# Editing a nanobody against a phage NLPC/P60 endopeptidase

The target is an NLPC/P60 domain endopeptidase from unclassified Caudoviricetes.

Target sequence: MIIPYHREKFNCAHYAVGRINEIYGANITIEDGQEWQSSFLPYMRKHFKPIKTPIDNCLVVMTNSSGGLHLGIYDRRHVAHNYSERTGGGSVIMSDMGTIRALYKRVRFYAYSKTV

Starting nanobody, numbered sequentially along the chain: QVQLQESGGGLVQAGGSLRLSCTTSGFISSIALVSWFRQAPGEEREFVGAIITISGGTDYADSVKGRFTISRDNAKNTFYLQMNSLKTEDTAVYYCAALTYSSVYRPTDRRYQYWGQGTQVTVSS

Structure prediction before any mutation:
């Protein structure tokens, strides 16, 4: 069963944050219709460290040509991300790094660093 | 591992209401989606509705829109199906099911979901 992309109910951040919760035991929520950048970016800055070379399960932050941010999770030279199609659909897909670098102006990687 | 247990089924008159519960346990932080399905005798299992756990966003089958509502109680790790304006056609065994974030996109896990055992709802005229 595949959960379809939905701008307010299940977007790129919902998937990425949900995977972070699953992998690392975090407890982050993003309510339906909530602006994820204002609620997640401070958390990211506190609990993630920038890295130059991606590692499995790290956060991938992608910037489109308009300056908008997109999120995914790195896995073995691919990014798992909830990708919105131009036709208004979409779903969680695995994209190789070549495809990711072709689609996005900038790609940055962040490793989880649980602080106690 | 995720475990699911339905409760709250029973006999109700047409036009009445009933609330089903789906209590989750185990690795609950892995749950991306909780869905309700139903199966009447001699019929295929049919989608009723779903809730996306991280956002609270819901979706419903056309046959139940406006009558059924999915909600949750995070303190009890429980999801609810509130069924209003019940019809005899709603008579079925109701199941809750869970899909994990890791099984949303993995080649070997794509088919896996966790299911409850079901609870009978009977709507009399």
């Amino acid at each position: 069963m595949i959960i379809p992309y939905h701008r307010e109910k299940f977007n790129c951040a919902h998937y990425a944050v949900g995977r972070i919760n699953e992998i690392y035991g975090a407890n982050i929520t993003i309510e339906d219709g909530q602006e994820w950048q204002s609620s997640f970016l401070p958390y990211m800055r506190k609990h993630f460290k920038p890295i130059k070379t991606p590692i499995d399960n790290c956060l991938v932050v992608m910037t489109n040509s308009s300056g908008g941010l997109h999120l995914g999770i790195y896995d073995r030279r691919h990014v798992a991300h909830n990708y919105s199609e131009r036709t208004g659909g979409g779903s969680v897909i695995m994209s190789d790094m070549g495809t990711i670098r072709a689609l996005y102006k900038r790609v940055r990687f962040y490793a989880y660093s649980k602080t106690v | 591992q995720v475990q699911l247990q339905e409760s709250g089924g029973g006999l109700v008159q047409a036009g009445g209401s009933l609330r089903l519960s789906c209590t989750t346990s185990g690795f609950i932080s892995s749950i991306a989606l909780v869905s309700w399905f139903r199966q009447a005798p001699g019929e295929e299992r049919e989608f009723v509705g779903a809730i996306i756990t991280i956002s609270g966003g819901t979706d419903y089958a056309d046959s139940v829109k406006g009558r059924f509502t999915i909600s949750r109680d995070n303190a009890k790790n429980t999801f609810y199906l509130q069924m209003n304006s019940l019809k005899t056609e709603d008579t079925a065994v109701y199941y809750c099911a869970a899909l994990t974030y890791s099984s949303v996109y993995r080649p070997t896990d794509r088919r896996y979901q966790y299911w409850g055992q079901g609870t009978q709802v009977t709507v009399s005229s």

All structures and binding effects described here are predicted by computation, and none has been measured.

## Ser29→Arg and Thr100→Ser

In the nanobody, Ser29 of CDR1 grazes target Asn21 and Glu22, while Thr100 of CDR3 just reaches Glu22. Substituting arginine and serine, respectively, is predicted to be damaging, so the starting design remains the baseline. The mutant cannot be placed reliably on the target, leaving no contacts to explain the loss.

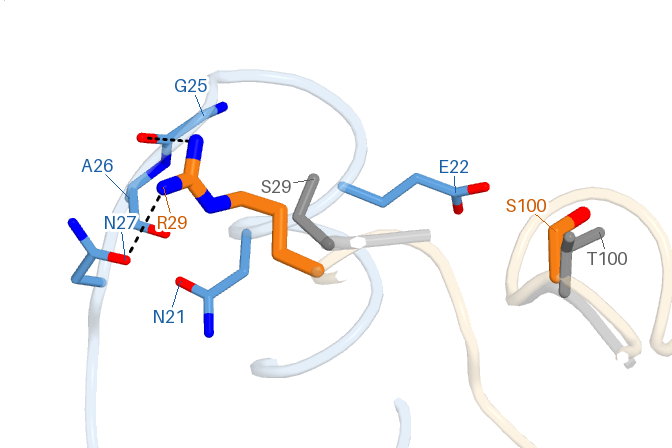
Ser29→Arg and Thr100→Ser, with old side chains in gray, new ones in orange and target residues, including Asn21 and Glu22, in blue. These views use one predicted model apiece and draw its polar contacts as dashes; the text goes by what most predictions agree on, which may be fewer bonds.

## Ile52→Phe

Ile52 in CDR2 rests against target Ile3, Lys9 and Phe10. Phenylalanine here is predicted to stabilize the complex, and the mutant becomes the baseline. The ring meets the same partners, so the gain probably comes from covering this largely nonpolar patch more fully.

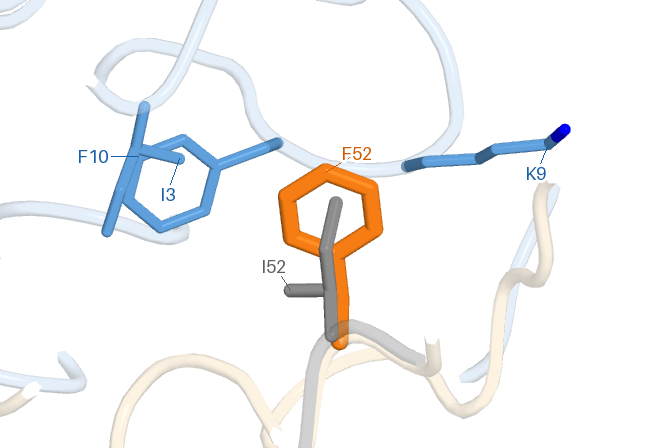
Ile52→Phe beside target Ile3, Lys9 and Phe10.

## Ile54→Thr

Ile54, also in CDR2, lies against target His14 and Val17, and its backbone hydrogen-bonds to that of target Ile30. Threonine is predicted to be severely damaging and is not kept. No dependable binding arrangement emerges, plausibly because a smaller, polar side chain covers this helix surface poorly.

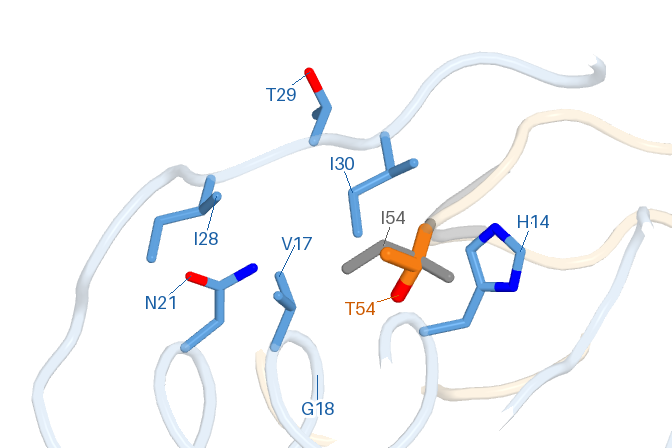
Ile54→Thr with target His14, Val17 and Ile30.

## Phe27→Tyr and Val104→Leu

Phe27 in CDR1 only brushes target Glu22, and Val104 in CDR3 contacts target Ile3 and Val92. Together, the edits are predicted to be advantageous, and both enter the baseline.

Tyr27 lies against target Glu22 and Gly25 and hydrogen-bonds to their backbone. Leu104 keeps valine's partners and also reaches target Phe10 and Tyr15, while binder Ile54 settles against target Ile30. The added hydroxyl, the longer hydrophobic side chain or both could be responsible.

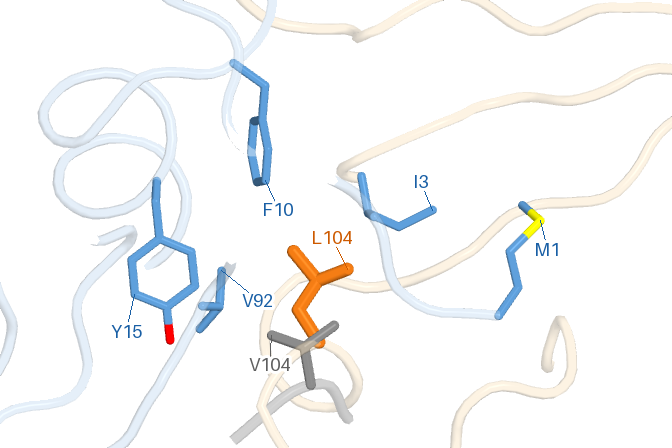
Val104→Leu among target Ile3, Phe10, Tyr15 and Val92.

## Tyr101→Ile

Tyr101 in CDR3 covers Gly18, Arg19 and Glu22 on the target helix. Isoleucine is predicted to destabilize the complex, and the baseline stands.

The contacts do not explain this: Ile101 keeps those partners and adds target Phe10 and Tyr15, while binder Ser29 and Ile54 gain hydrogen bonds. A broad aromatic face may fit better than a branched chain over Gly18, where the helix has no side chain.

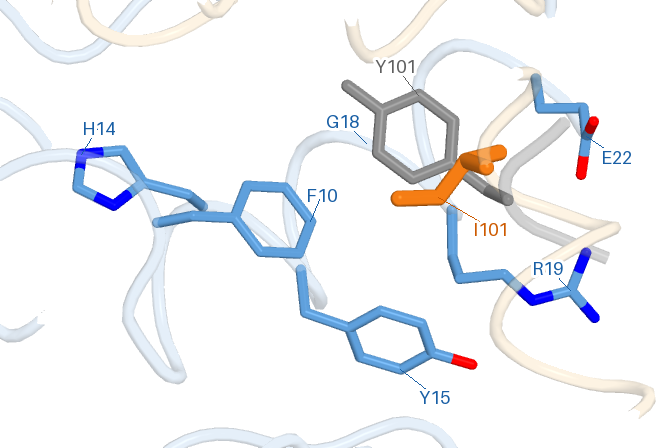
Tyr101→Ile with target Phe10, Tyr15, Gly18, Arg19 and Glu22.

## Tyr27→Phe and Tyr101→Leu

Binder Tyr27 hydrogen-bonds to the backbone of target Glu22 and Gly25, and binder Tyr101 lies over Gly18, Arg19 and Glu22. Replacing both is predicted to be strongly damaging, and neither edit is retained. Although no reliable structure results, the chemistry suggests two possible costs, a lost hydroxyl at 27 and a lost aromatic ring at 101.

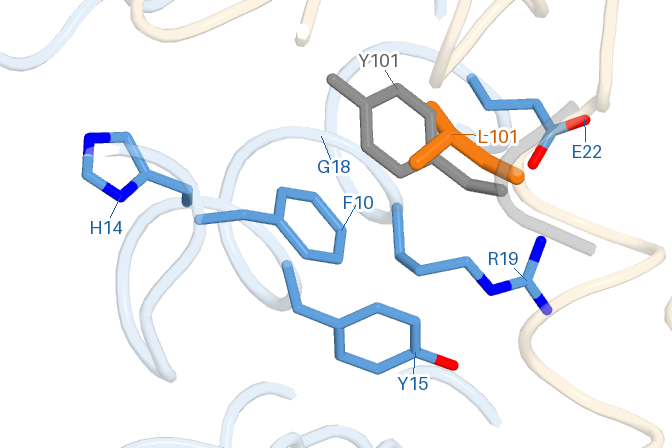
Tyr101→Leu near target Gly18, Arg19 and Glu22.

## Ser30→Tyr and Gly57→Pro

Ser30 in CDR1 contacts target Glu22, and Gly57 in CDR2 skims target Lys9. This mutant is predicted to destabilize the complex greatly, leaving the baseline unchanged. Its placement on the target is uncertain. Tyrosine might crowd a site suited to serine, or proline might strain its loop, but the effects cannot be separated here.

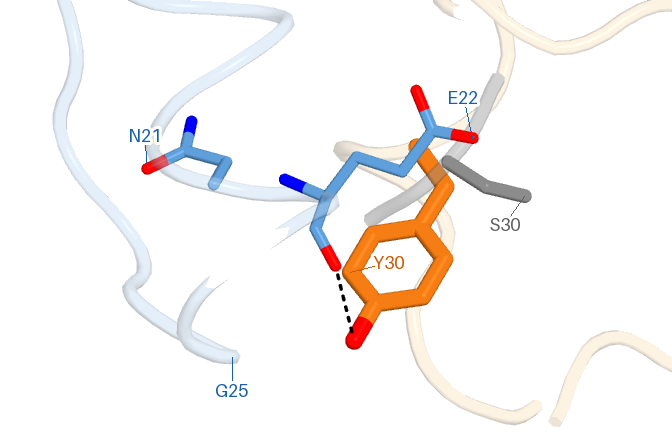
Ser30→Tyr beside target Asn21, Glu22 and Gly25.

## Phe52→Asn

Binder Phe52 covers target Ile3, Lys9 and Phe10. Asparagine in its place is predicted to be highly damaging, so phenylalanine stays. The mutant has no well-defined bound position, but the order of preference, phenylalanine above isoleucine and far above asparagine, suggests that this patch rewards hydrophobic area.

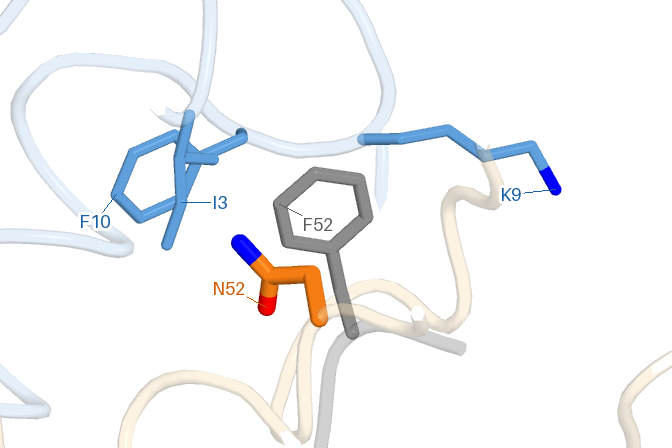
Phe52→Asn with target Ile3, Lys9 and Phe10.

## Arg110→Tyr

Arg110 in CDR3 touches Met1 at the start of the target chain. Tyrosine is predicted to be tolerated, with essentially no change, and the baseline keeps arginine. Tyr110 contacts target Met1 and Ile2 and hydrogen-bonds to the backbone of Val92. These additions may merely offset whatever the long, charged arginine provides.

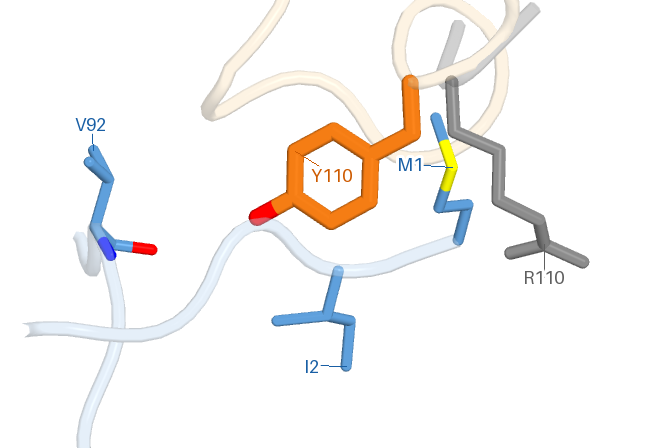
Arg110→Tyr near target Met1, Ile2 and Val92.

## Ser29→Asn and Tyr101→Trp

Binder Ser29 now touches target Asn21 and hydrogen-bonds to its backbone, while binder Tyr101 covers Gly18, Arg19 and Glu22. The pair of edits is predicted to stabilize the complex and is carried forward.

Asn29 adds a hydrogen bond to the backbone of target Ala26. Trp101 keeps tyrosine's partners and extends to target Phe10, His14 and Tyr15. Elsewhere, binder Tyr105 gains contact with target Asp75, and binder Ser102 loses its hydrogen bonds to Glu22. The wider ring and the longer reach of the amide plausibly outweigh that loss, though neither can be credited alone.

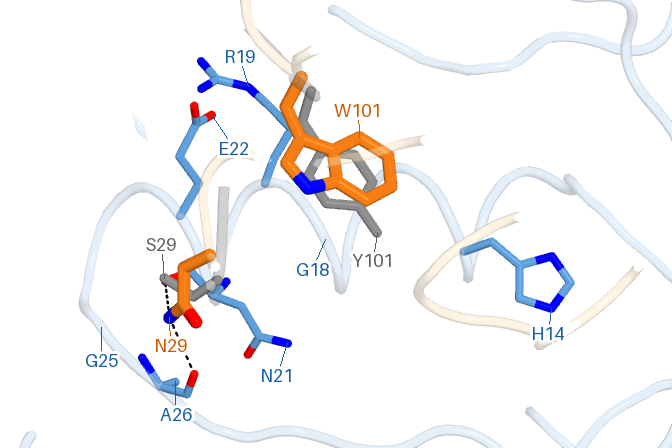
Tyr101→Trp and Ser29→Asn with target His14, Gly18, Asn21, Glu22 and Ala26.

## Ser55→Gly and Leu104→Gly

Ser55 in CDR2 contacts target Lys9 and His14 and hydrogen-bonds to the Lys9 backbone. Binder Leu104 sits against target Ile3, Phe10 and Tyr15. Removing both side chains is predicted to be damaging, and the mutant is set aside.

The glycines make only glancing contacts, and binder Tyr105 loses its packing and hydrogen bond with target Asp75. Unfilled space and looser loops are both likely costs.

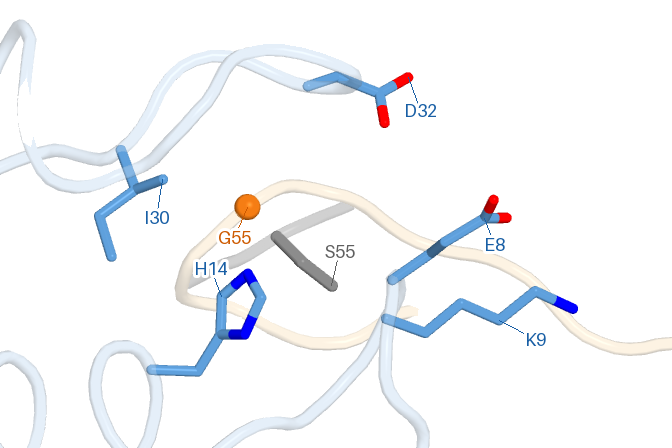
Ser55→Gly beside target Lys9, His14, Ile30 and Asp32.

## Phe52→Asn and Trp101→Tyr

Binder Phe52 contacts target Ile3, Lys9 and Phe10, while binder Trp101 spans Phe10 and the helix face from His14 to Glu22. The double edit is predicted to destabilize the complex severely, and the baseline holds. No trustworthy bound structure emerges. Asn52 could account for this, given its predicted effect alone, so the mutant says little about tyrosine versus tryptophan.

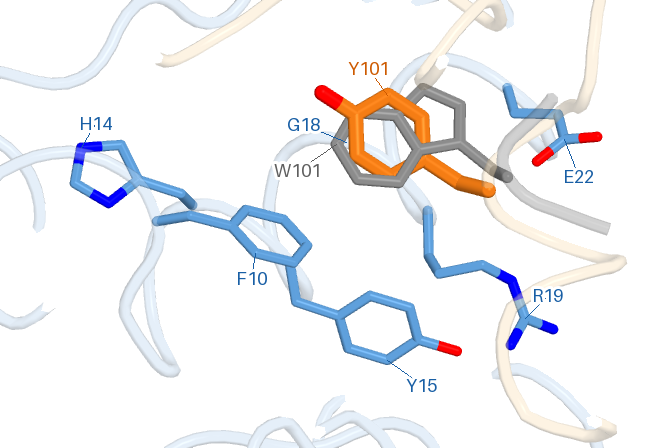
Trp101→Tyr among target Phe10, His14, Tyr15, Gly18, Arg19 and Glu22.

## Ile54→Leu and Gly57→Leu

In CDR2, Ile54 fits against target His14, Val17, Gly18 and Ile30, and Gly57 lightly meets target Lys9. Leucine at both positions is predicted to be damaging and is not adopted.

Leu54 loses Gly18 and Ile30, although Leu57 reaches target His6 and Lys9. Binder Ser102 regains a backbone hydrogen bond to target Glu22, but binder Asn29, Phe52 and Ser55 lose packing with Asn21, Lys9 and His14, respectively. The altered branching at 54 or the bulk at 57 may shift the loop's fit.

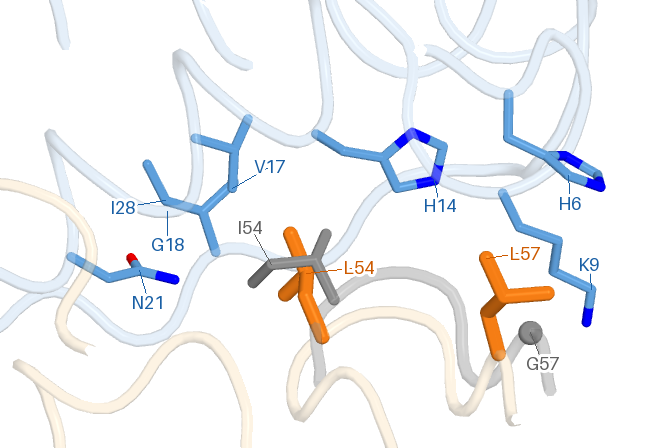
Ile54→Leu and Gly57→Leu with target His6, Lys9, His14 and Val17.

## Asn29→Asp and Arg110→Asp

Binder Asn29 hydrogen-bonds to the backbone of target Asn21 and Ala26. Binder Arg110 touches target Met1 and, in this baseline, hydrogen-bonds to the Val92 backbone. The aspartates are predicted to destabilize the complex, so neither is kept.

Asp29 still touches Asn21 but loses the hydrogen bonds, and Asp110 has no lasting target contact. Binder Tyr105 trades target Asp75 for Val92, and binder Arg111 meets Met1. A likely reason for the decline is that a carboxylate cannot donate hydrogen bonds to backbone carbonyls.

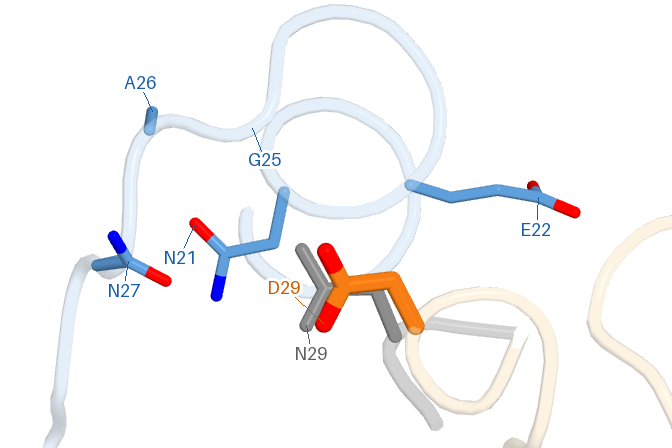
Asn29→Asp near target Asn21, Glu22 and Ala26.

## Asp59→Ser

Asp59 in CDR2 makes only marginal contact with target Lys9. The change to serine is predicted to be damaging, and aspartate remains. Ser59 has no steady partner on the target. So faint a contact hardly explains the result, but aspartate may attract the positive lysine from a distance.

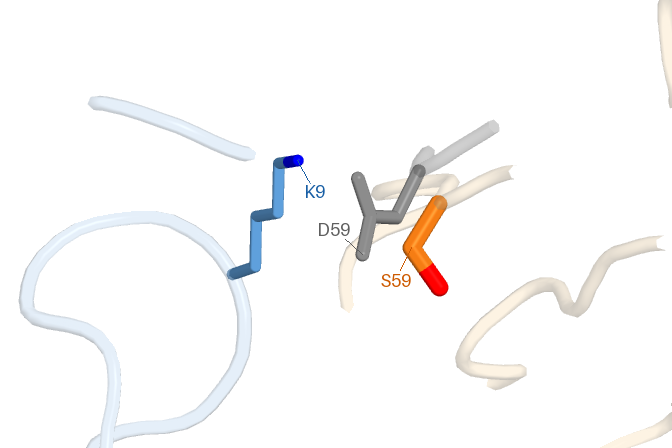
Asp59→Ser beside target Lys9.

## Ile54→Val and Gly57→Pro

Binder Ile54 contacts target His14, Val17, Gly18 and Ile30, with binder Gly57 at the fringe of Lys9. These edits are predicted to destabilize the complex and are not carried forward.

Val54 retains only His14, suggesting that it is too short for the site. Pro57 still just grazes Lys9, and neighboring binder Thr58 loses its backbone hydrogen bond to that lysine, perhaps because proline reshapes the loop. Either edit could contribute.

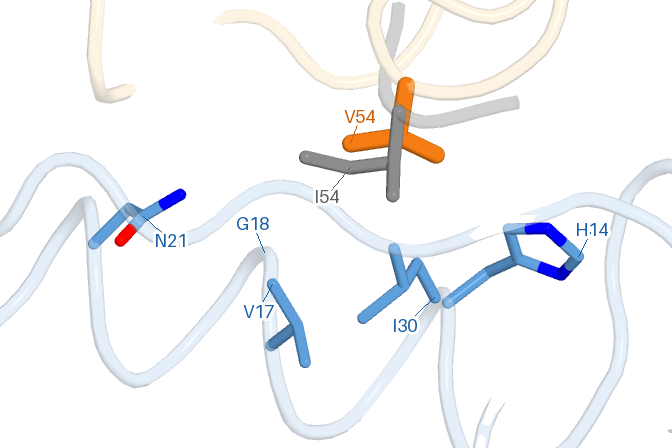
Ile54→Val with target His14, Val17, Gly18 and Ile30.

## The final design: Phe27→Tyr, Ser29→Asn, Ile52→Phe, Tyr101→Trp and Val104→Leu

The best design carries these five edits and is predicted to form a far more stable complex than the starting nanobody, with a confidently modelled interface.

Final sequence: QVQLQESGGGLVQAGGSLRLSCTTSGYINSIALVSWFRQAPGEEREFVGAIFTISGGTDYADSVKGRFTISRDNAKNTFYLQMNSLKTEDTAVYYCAALTWSSLYRPTDRRYQYWGQGTQVTVSS

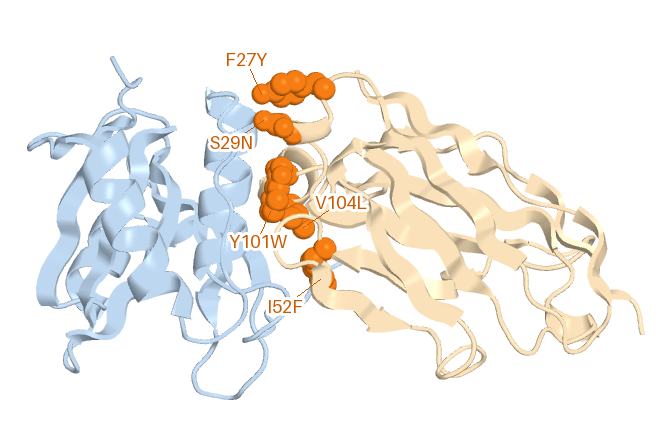
The whole final complex, with the target in pale blue, the binder in pale orange and side chains that differ from the start as orange spheres.

## What this target wants from a binder

The predictions favor hydrophobic coverage of target Ile3, Phe10 and the helix from His14 to Glu22. Single edits give the clearest support for phenylalanine at binder position 52, isoleucine at 54 and an aromatic ring at 101. Tryptophan at 101 and leucine at 104 broaden the coverage, although each is favored only as part of a pair.

Around this core, the models favor hydrogen bonds to the target backbone from binder Tyr27, Asn29, Ser55 and Arg110, with tyrosine also tolerated at 110. Binder Tyr105 engages target Asp75, and aspartate is preferred to serine at 59, near target Lys9.

The predictions argue against small polar residues at 52 or 54 and branched aliphatic ones at 101. With less certainty, because the edits come in pairs, they also disfavor leucine or valine at 54, replacing Gly57, tyrosine at 30, glycines at 55 and 104, and aspartates at 29 and 110. Touching more target residues does not by itself improve predicted binding, which appears to depend on matching shape and chemistry to each site.